# Substitutions in a minibinder against a Mor domain protein

The target is a Mor transcription activator domain-containing protein from Gammaproteobacteria: MVIEIIAIIGLNSTMKLIKSFGGTTFPIGKGIRFLGGPNAKRLRTILSDAEIKELSIYFAGVPLYLPRCDRVLREIRNRVFLKEYHAMRQAGASSLKCMRELPPKYGVTDRYGWDLLKKHRELVKSTGSVK

The starting design is a 78-residue minibinder: MSEEERNLRELLLRLARVMSPDEALAMVVDIAESFKGMSERDARKLLKFLLEELGVKNPPSDEEVERYVKAAKEFAEQ

The predicted pose of the binder on its target:
Amino acid sequence: MVIEIIAIIGLNSTMKLIKSFGGTTFPIGKGIRFLGGPNAKRLRTILSDAEIKELSIYFAGVPLYLPRCDRVLREIRNRVFLKEYHAMRQAGASSLKCMRELPPKYGVTDRYGWDLLKKHRELVKSTGSVK
Amino acid sequence: MSEEERNLRELLLRLARVMSPDEALAMVVDIAESFKGMSERDARKLLKFLLEELGVKNPPSDEEVERYVKAAKEFAEQ
């Protein structure tokens, strides 16, 4: 789906679409009723009239499945958080010191940080892996 | 094609080798938004780390990383 959208409106415009409407199913209609309607109006905040018209011609009545833009980066952030936590623990820092410093650094709540540690501990137990 | 778009396309292609095209594009958008308000120095360090953690086999040079960071920050300012 995304590759076709890039081919129609280009990379930068597709990135704007993902940024604004990622993780949704965006309705694309046909003809003048769509182009003058509320859904086309929402697209005009980020796309030109020409780009919206081209999408309507290609996708005529087919919804756009736009990927979420926060899932993969969240998983990598979590991995980095855990890696740093364990490095600090091995260097002698208490768990309380780690959890005072790391959640703000990574832009997560204290609760999320503690939940992440709990989830990781359960994963290690079930797989026998320390990674 | 602009220099910004060329560099973002290069980053997208590197990511698409280790994930689906949908995931790769979502990651490029996430990266750009995450660099908003971050220094170029910190953004370069983070991008190098992210690409390593994702298993990108041919890591970009420091010059390539710099180009990707600048392009991502330019996009985010739009």

In the starting model, binder helix 2 spans two largely hydrophobic target patches, one around Val2, Met15 and Ile18, the other around Pro67, Cys69 and Leu73. Binder helices 1 and 4 also meet target Met15, while helix 3 lies against target Ile76 and Val80. Salt bridges join binder Glu33 to target Lys19 and binder Glu53 to target Arg79.

All structures and effects on binding described here come from computation, not experiment. Each step makes substitutions in the template, the best binder design up to that point.

## Step 1: E23L/M27W

E23L/M27W leaves predicted affinity about the same, and the template is unchanged. Binder position 23 makes no stable contact as either residue. Trp27 keeps the methionine's contact with target Val72 but trades target Leu73 for Ile76, so the larger ring appears to shift the packing without improving it.

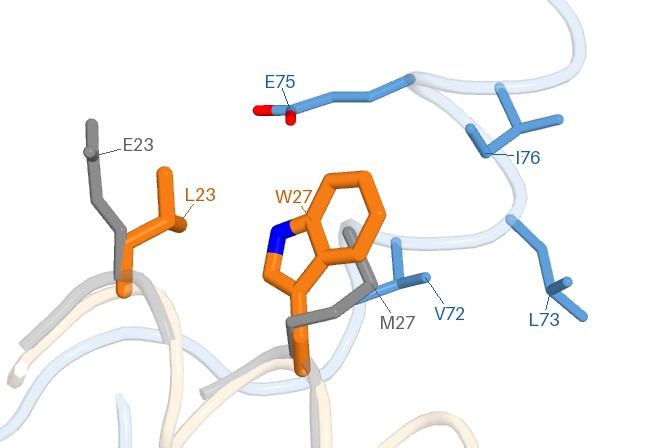
M27W/E23L near target Val72, Leu73 and Ile76, with old side chains gray, new ones orange and target residues blue. The close-ups each come from a single predicted structure, whose polar contacts are dashed; the text goes by what most predictions agree on, which may be fewer bonds.

## Step 2: R9K/D22E/S34G

R9K/D22E/S34G is predicted to impair binding and is dropped. In the template, Asp22 rests against target Val2 and Pro67, whereas binder Arg9 and Ser34 only graze the target. The variant cannot be placed reliably, so the cause is uncertain. Glutamate may fit poorly, or glycine may weaken helix 2.

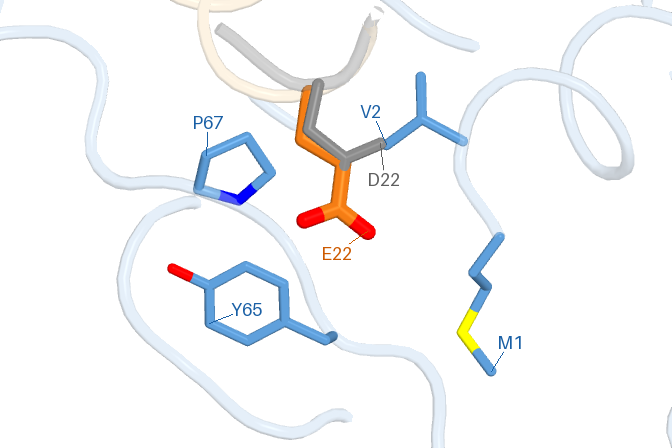
D22E beside target Met1, Val2, Tyr65 and Pro67.

## Step 3: D30S/E66K/F75W

With D30S/E66K/F75W, predicted affinity rises, and the variant becomes the template. Binder Trp75 retains the phenylalanine's packing against target Met15 and Lys16, reaches Lys19 and forms a hydrogen bond to Asn12. Binder Ser30 keeps target Leu73 but gives up the aspartate's contacts with Cys69 and Asp70, and binder position 66 stays off the interface. The indole, which offers both a broad face and an NH donor, plausibly helps, although its effect is not isolated.

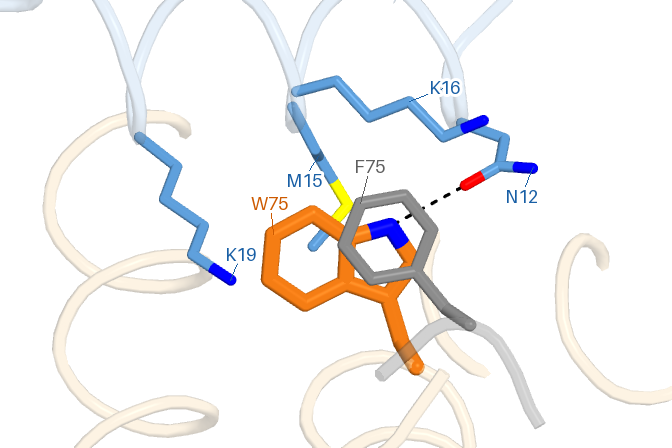
F75W among target Asn12, Met15, Lys16 and Lys19.

## Step 4: L8F/F49Y/W75I

L8F/F49Y/W75I is predicted to bind far worse and is discarded. No dependable binding mode emerges. Isoleucine cannot make Trp75's hydrogen bond to target Asn12, and the other substitutions enlarge side chains already touching target Met15 (binder position 8) and Arg79, Val80 and Lys83 (binder position 49). Any of these could contribute.

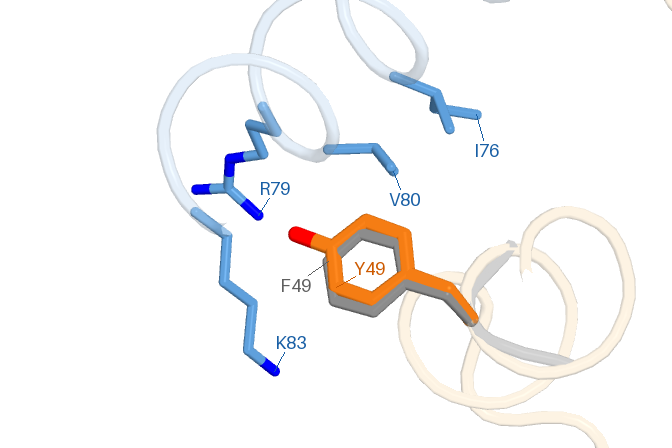
F49Y, overlaid on the template's pose, near target Arg79, Val80 and Lys83.

## Step 5: S30L/W75L/Q78E

Predicted affinity falls sharply with S30L/W75L/Q78E, so the template stands. The variant's position on the target is uncertain. Binder Leu75 lacks the ring and donor that served target Met15 and Asn12, and binder Leu30 may crowd target Leu73. Glu78 replaces a glutamine that only brushes target Asn12.

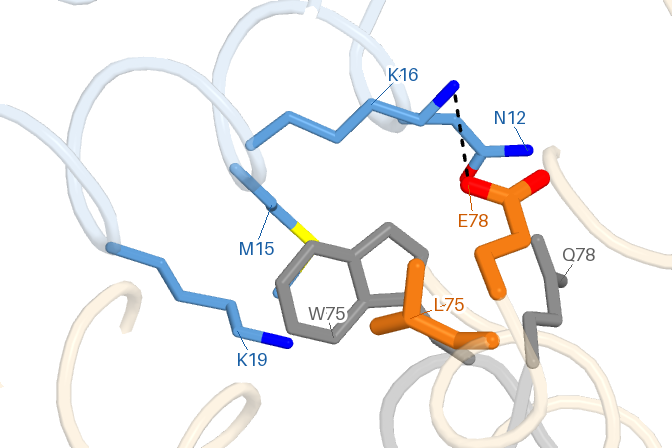
W75L/Q78E near target Asn12, Met15, Lys16 and Lys19.

## Step 6: L12F/V29A/D42E

L12F/V29A/D42E is predicted to bind worse and is not kept. Binder Phe12 gains packing against target Ile3 and Ile6, but Ala29 hardly reaches the Met15, Ile18 and Lys19 surface that valine covers on the target. Binder Glu42 also loses the aspartate's salt bridge to target Lys105, and binder Trp75 its hydrogen bond. These losses seem to outweigh the gain.

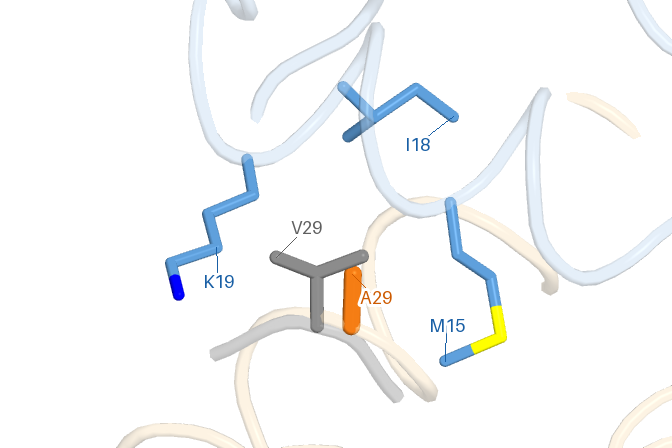
V29A facing target Met15, Ile18 and Lys19.

## Step 7: L12M/V29A

Predicted affinity also falls with L12M/V29A, which is set aside. Binder Met12 contacts target Ile6, while Ala29 again leaves target Met15 and Ile18 poorly covered. The substitution shared with step 6 suggests that valine's branched side chain matters, though binder position 12 changes both times.

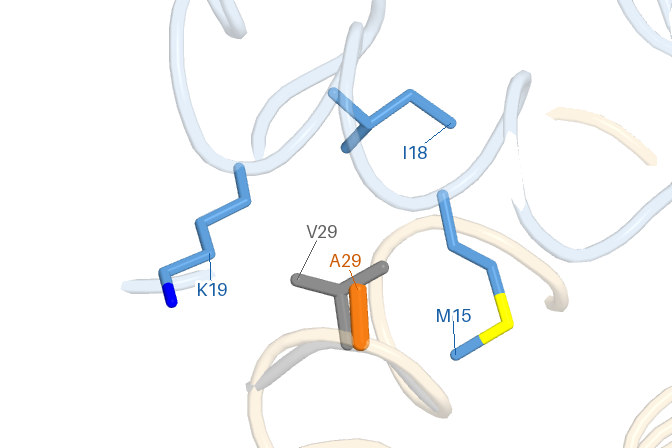
V29A with target Met15, Ile18 and Lys19.

## Step 8: L25F/A76L

L25F/A76L is predicted to impair binding severely and is rejected. The template's Leu25 nestles among target Val2, Ile6, Thr14 and Ile18, where a rigid ring may not fit. Binder Ala76 makes no stable target contact, but leucine there could disturb the binder's own fold. Without a reliable model of the complex, these explanations cannot be separated.

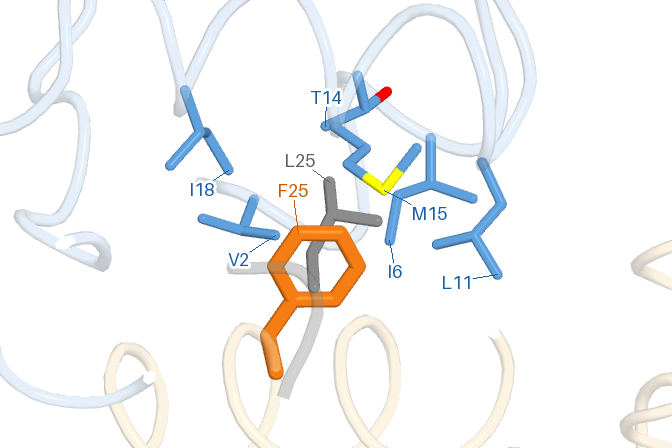
L25F among target Val2, Ile6, Thr14 and Ile18.

## Step 9: N7A/R9M

N7A/R9M is predicted to improve binding, and both substitutions enter the template. Binder Arg9 only skims target Ile6 and Leu11, whereas Met9 settles against Leu11. Binder Gln78 also gains a hydrogen bond to target Asn12. An uncharged side chain probably suits this nonpolar patch, and binder Ala7, though off the interface, may help by favoring a helix.

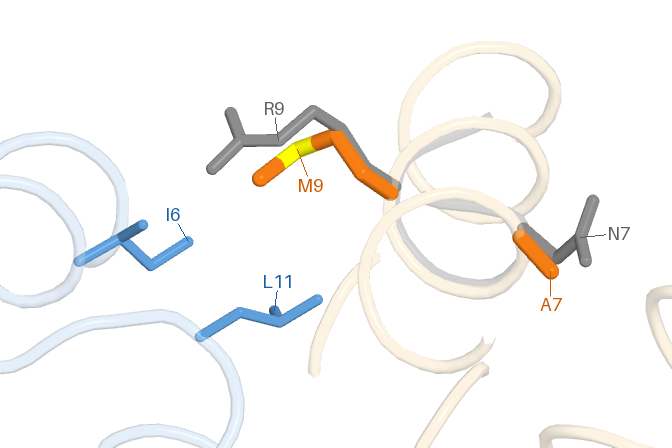
R9M/N7A with target Ile6 and Leu11.

## Step 10: L25M/L46I

With L25M/L46I, predicted affinity falls and the template is retained. Binder Met25 exchanges target Ile6 and Thr14 for Leu11 and Met15, while binder Ile46 makes only a glancing contact with target Val80. The new hydrogen bond from binder Gln78 disappears. Branched leucine may fill the pocket better than flexible methionine.

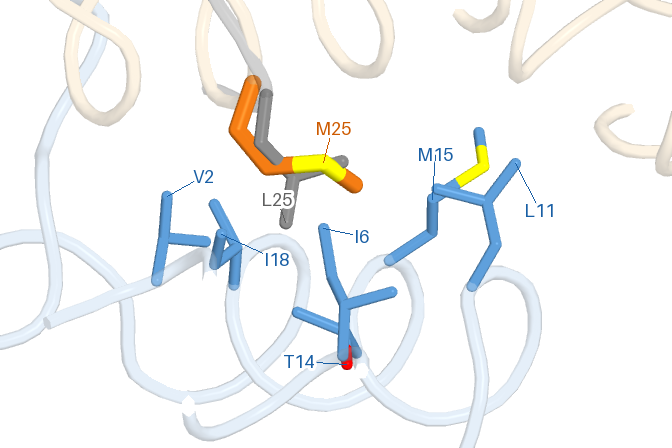
L25M amid target Ile6, Leu11, Thr14 and Met15.

## Step 11: A26V/Q78R

A26V/Q78R is predicted to bind much worse and is dropped. Binder Val26 keeps target Pro67 and Cys69 but loses Arg68, and binder positions 75 and 78 both lose their hydrogen bonds to target Asn12. Valine may be too bulky against the target loop, although the lost polar contacts could matter as much.

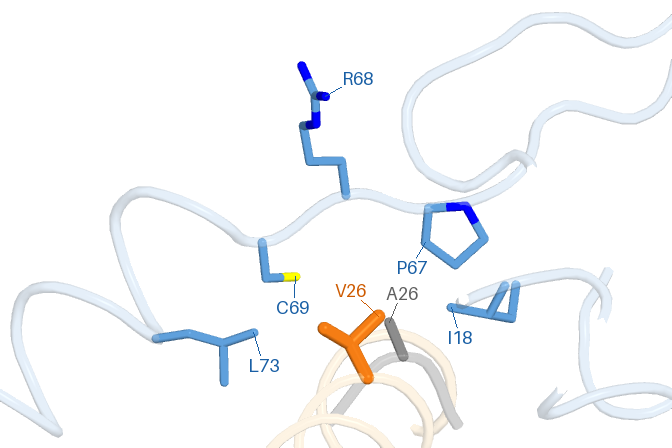
A26V beside target Pro67, Arg68 and Cys69.

## Step 12: E33P/E53Q

Predicted affinity falls steeply with E33P/E53Q, and neither substitution is kept. The pair removes the binder charges that form salt bridges with target Lys19 and Arg79, and proline probably distorts helix 2. The modelled complex is too uncertain to distinguish charge effects from backbone effects.

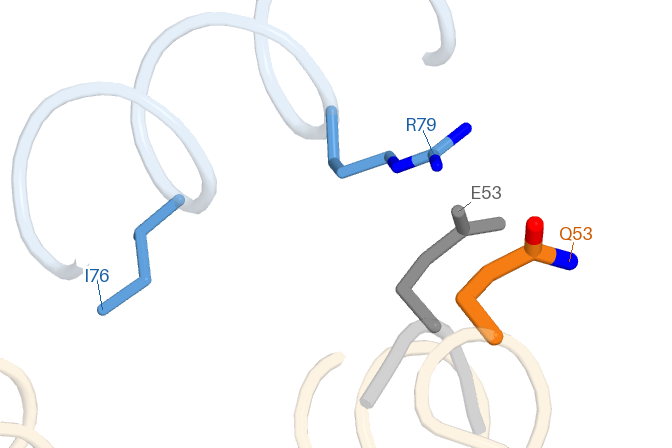
E53Q near target Ile76 and Arg79.

## Step 13: L8Y/P21R

L8Y/P21R is predicted to impair binding greatly, leaving the template in place. Binder Leu8 and Pro21 make nonpolar contacts with target Met15 and Ile3, respectively, but the variant finds no well-defined placement. As in step 4, an aromatic ring may overfill binder position 8, and arginine brings charge to a hydrophobic spot.

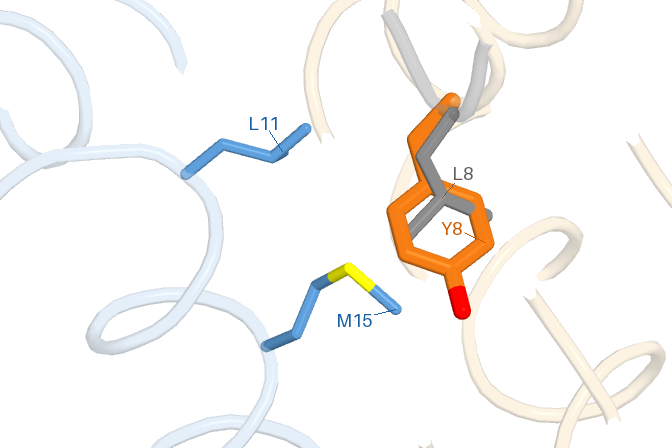
L8Y, overlaid on the template's pose, near target Leu11 and Met15.

## Step 14: L46V/F49A

L46V/F49A is predicted to bind far better and becomes the template. Binder Val46 contacts target Lys105 and Tyr106, whereas Leu46 has no stable partner. Binder Ala49 keeps target Val80 and releases Lys83. Elsewhere, binder Met27, Ile31 and Lys45 gain contacts with target Cys69, Leu73 and Lys105, respectively. Less bulk on helix 3 may let both helices seat more closely, but neither substitution can be credited alone.

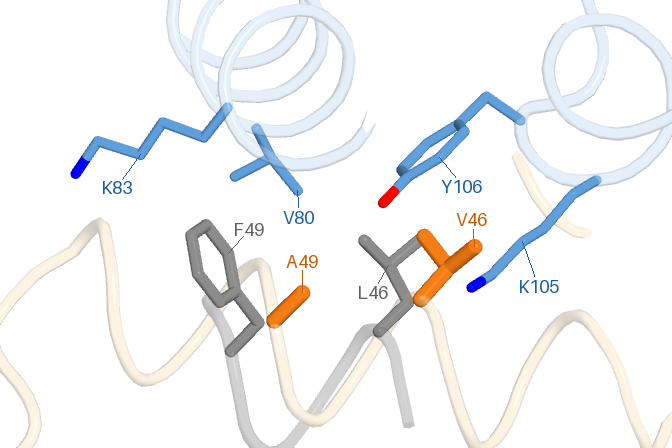
F49A/L46V near target Val80, Lys83, Lys105 and Tyr106.

## Step 15: L25M/V29I

With L25M/V29I, predicted affinity falls a long way, and the variant is discarded. Binder Met25 again loses target Thr14 while gaining Leu11 and Met15. Binder Ile29 touches the same residues as valine, and Trp75 loses target Lys16. These modest changes do not explain so large a drop, though crowding around target Met15 is possible.

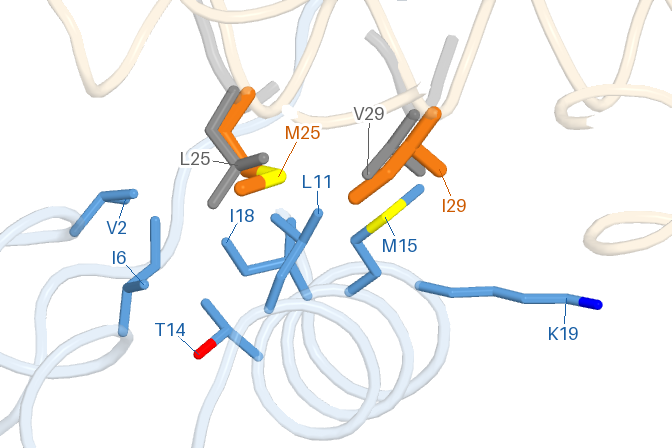
L25M/V29I among target Thr14, Met15, Ile18 and Lys19.

## Step 16: L8I/D22F/E23W

L8I/D22F/E23W is predicted to bind worse and is not adopted. All three side chains gain target contacts: Ile8 with Leu11, Phe22 with Ile5, Ile18, Leu64 and Leu66, and Trp23 with Pro67 and Cys69. However, binder Asp22's hydrogen bonds to the target backbone at Met1 and Val2 vanish, and binder Pro21, Leu25 and Ala26 lose some packing. Added hydrophobic surface apparently fails to compensate.

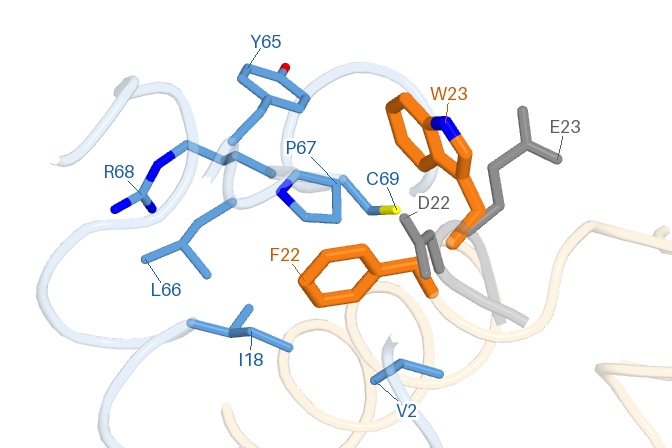
D22F/E23W near target Val2, Ile18, Leu66, Pro67 and Cys69.

## Step 17: A26L/S30N

A26L/S30N is predicted to impair binding heavily and is rejected. In the current template, Ser30 forms hydrogen bonds to target Asp70, including its backbone, and Asn30 loses them. Binder Leu26 loses target Pro67, and binder Asp22, Leu25 and Met27 also shed contacts. Larger residues here may push helix 2 away from the target loop.

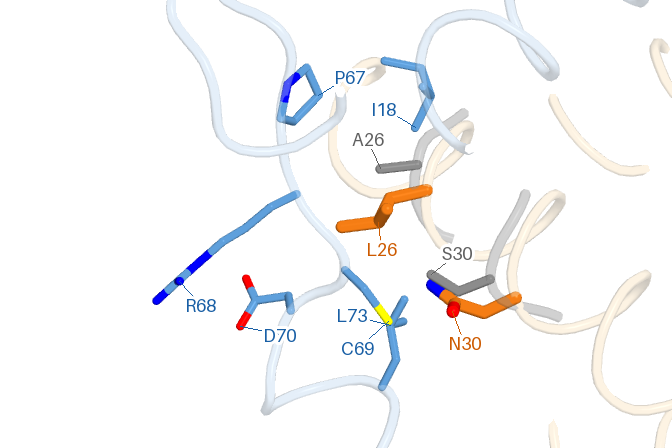
A26L/S30N beside target Pro67, Cys69, Asp70 and Leu73.

## Final design

The best design overall carries N7A/R9M/D30S/L46V/F49A/E66K/F75W, from steps 3, 9 and 14. It is predicted to bind far better than the starting design, and its interface is modelled with confidence.

Final sequence: MSEEERALMELLLRLARVMSPDEALAMVVSIAESFKGMSERDARKVLKALLEELGVKNPPSDEEVKRYVKAAKEWAEQ

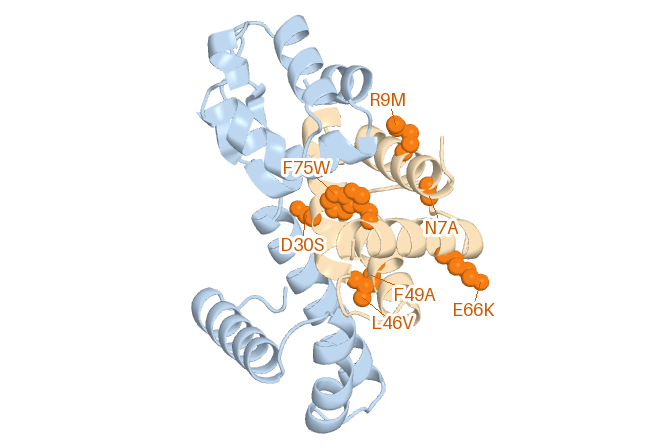
The final complex, with the target pale blue, the binder pale orange and side chains that differ from the start as orange spheres.

## What the target wants from a binder

Because substitutions come in groups, preferences at single positions are inferences. The predictions favor a close-fitting binder helix 2, with Leu25 in the pocket formed by target Val2, Ile6, Thr14 and Ile18, Val29 over target Met15, and small Ala26 against the target loop from Pro67 to Cys69. Short polar side chains supply hydrogen bonds, from binder Asp22 to the target's N-terminal backbone and from binder Ser30 to target Asp70.

Around this core, they favor nonpolar Met9 against target Leu11, Trp75 bridging target Asn12 and Met15, and the compact pair Val46 and Ala49 facing target Lys105, Tyr106 and Val80. Acidic binder residues 33 and 53 complement target Lys19, Arg79 and Lys83.

The predictions disfavor variants with aromatic rings at binder positions 8, 22 or 25, methionine at 25, a smaller or larger residue at 29, added bulk at 26 or 30, an aliphatic residue at 75, or a helix breaker at 33 or 34.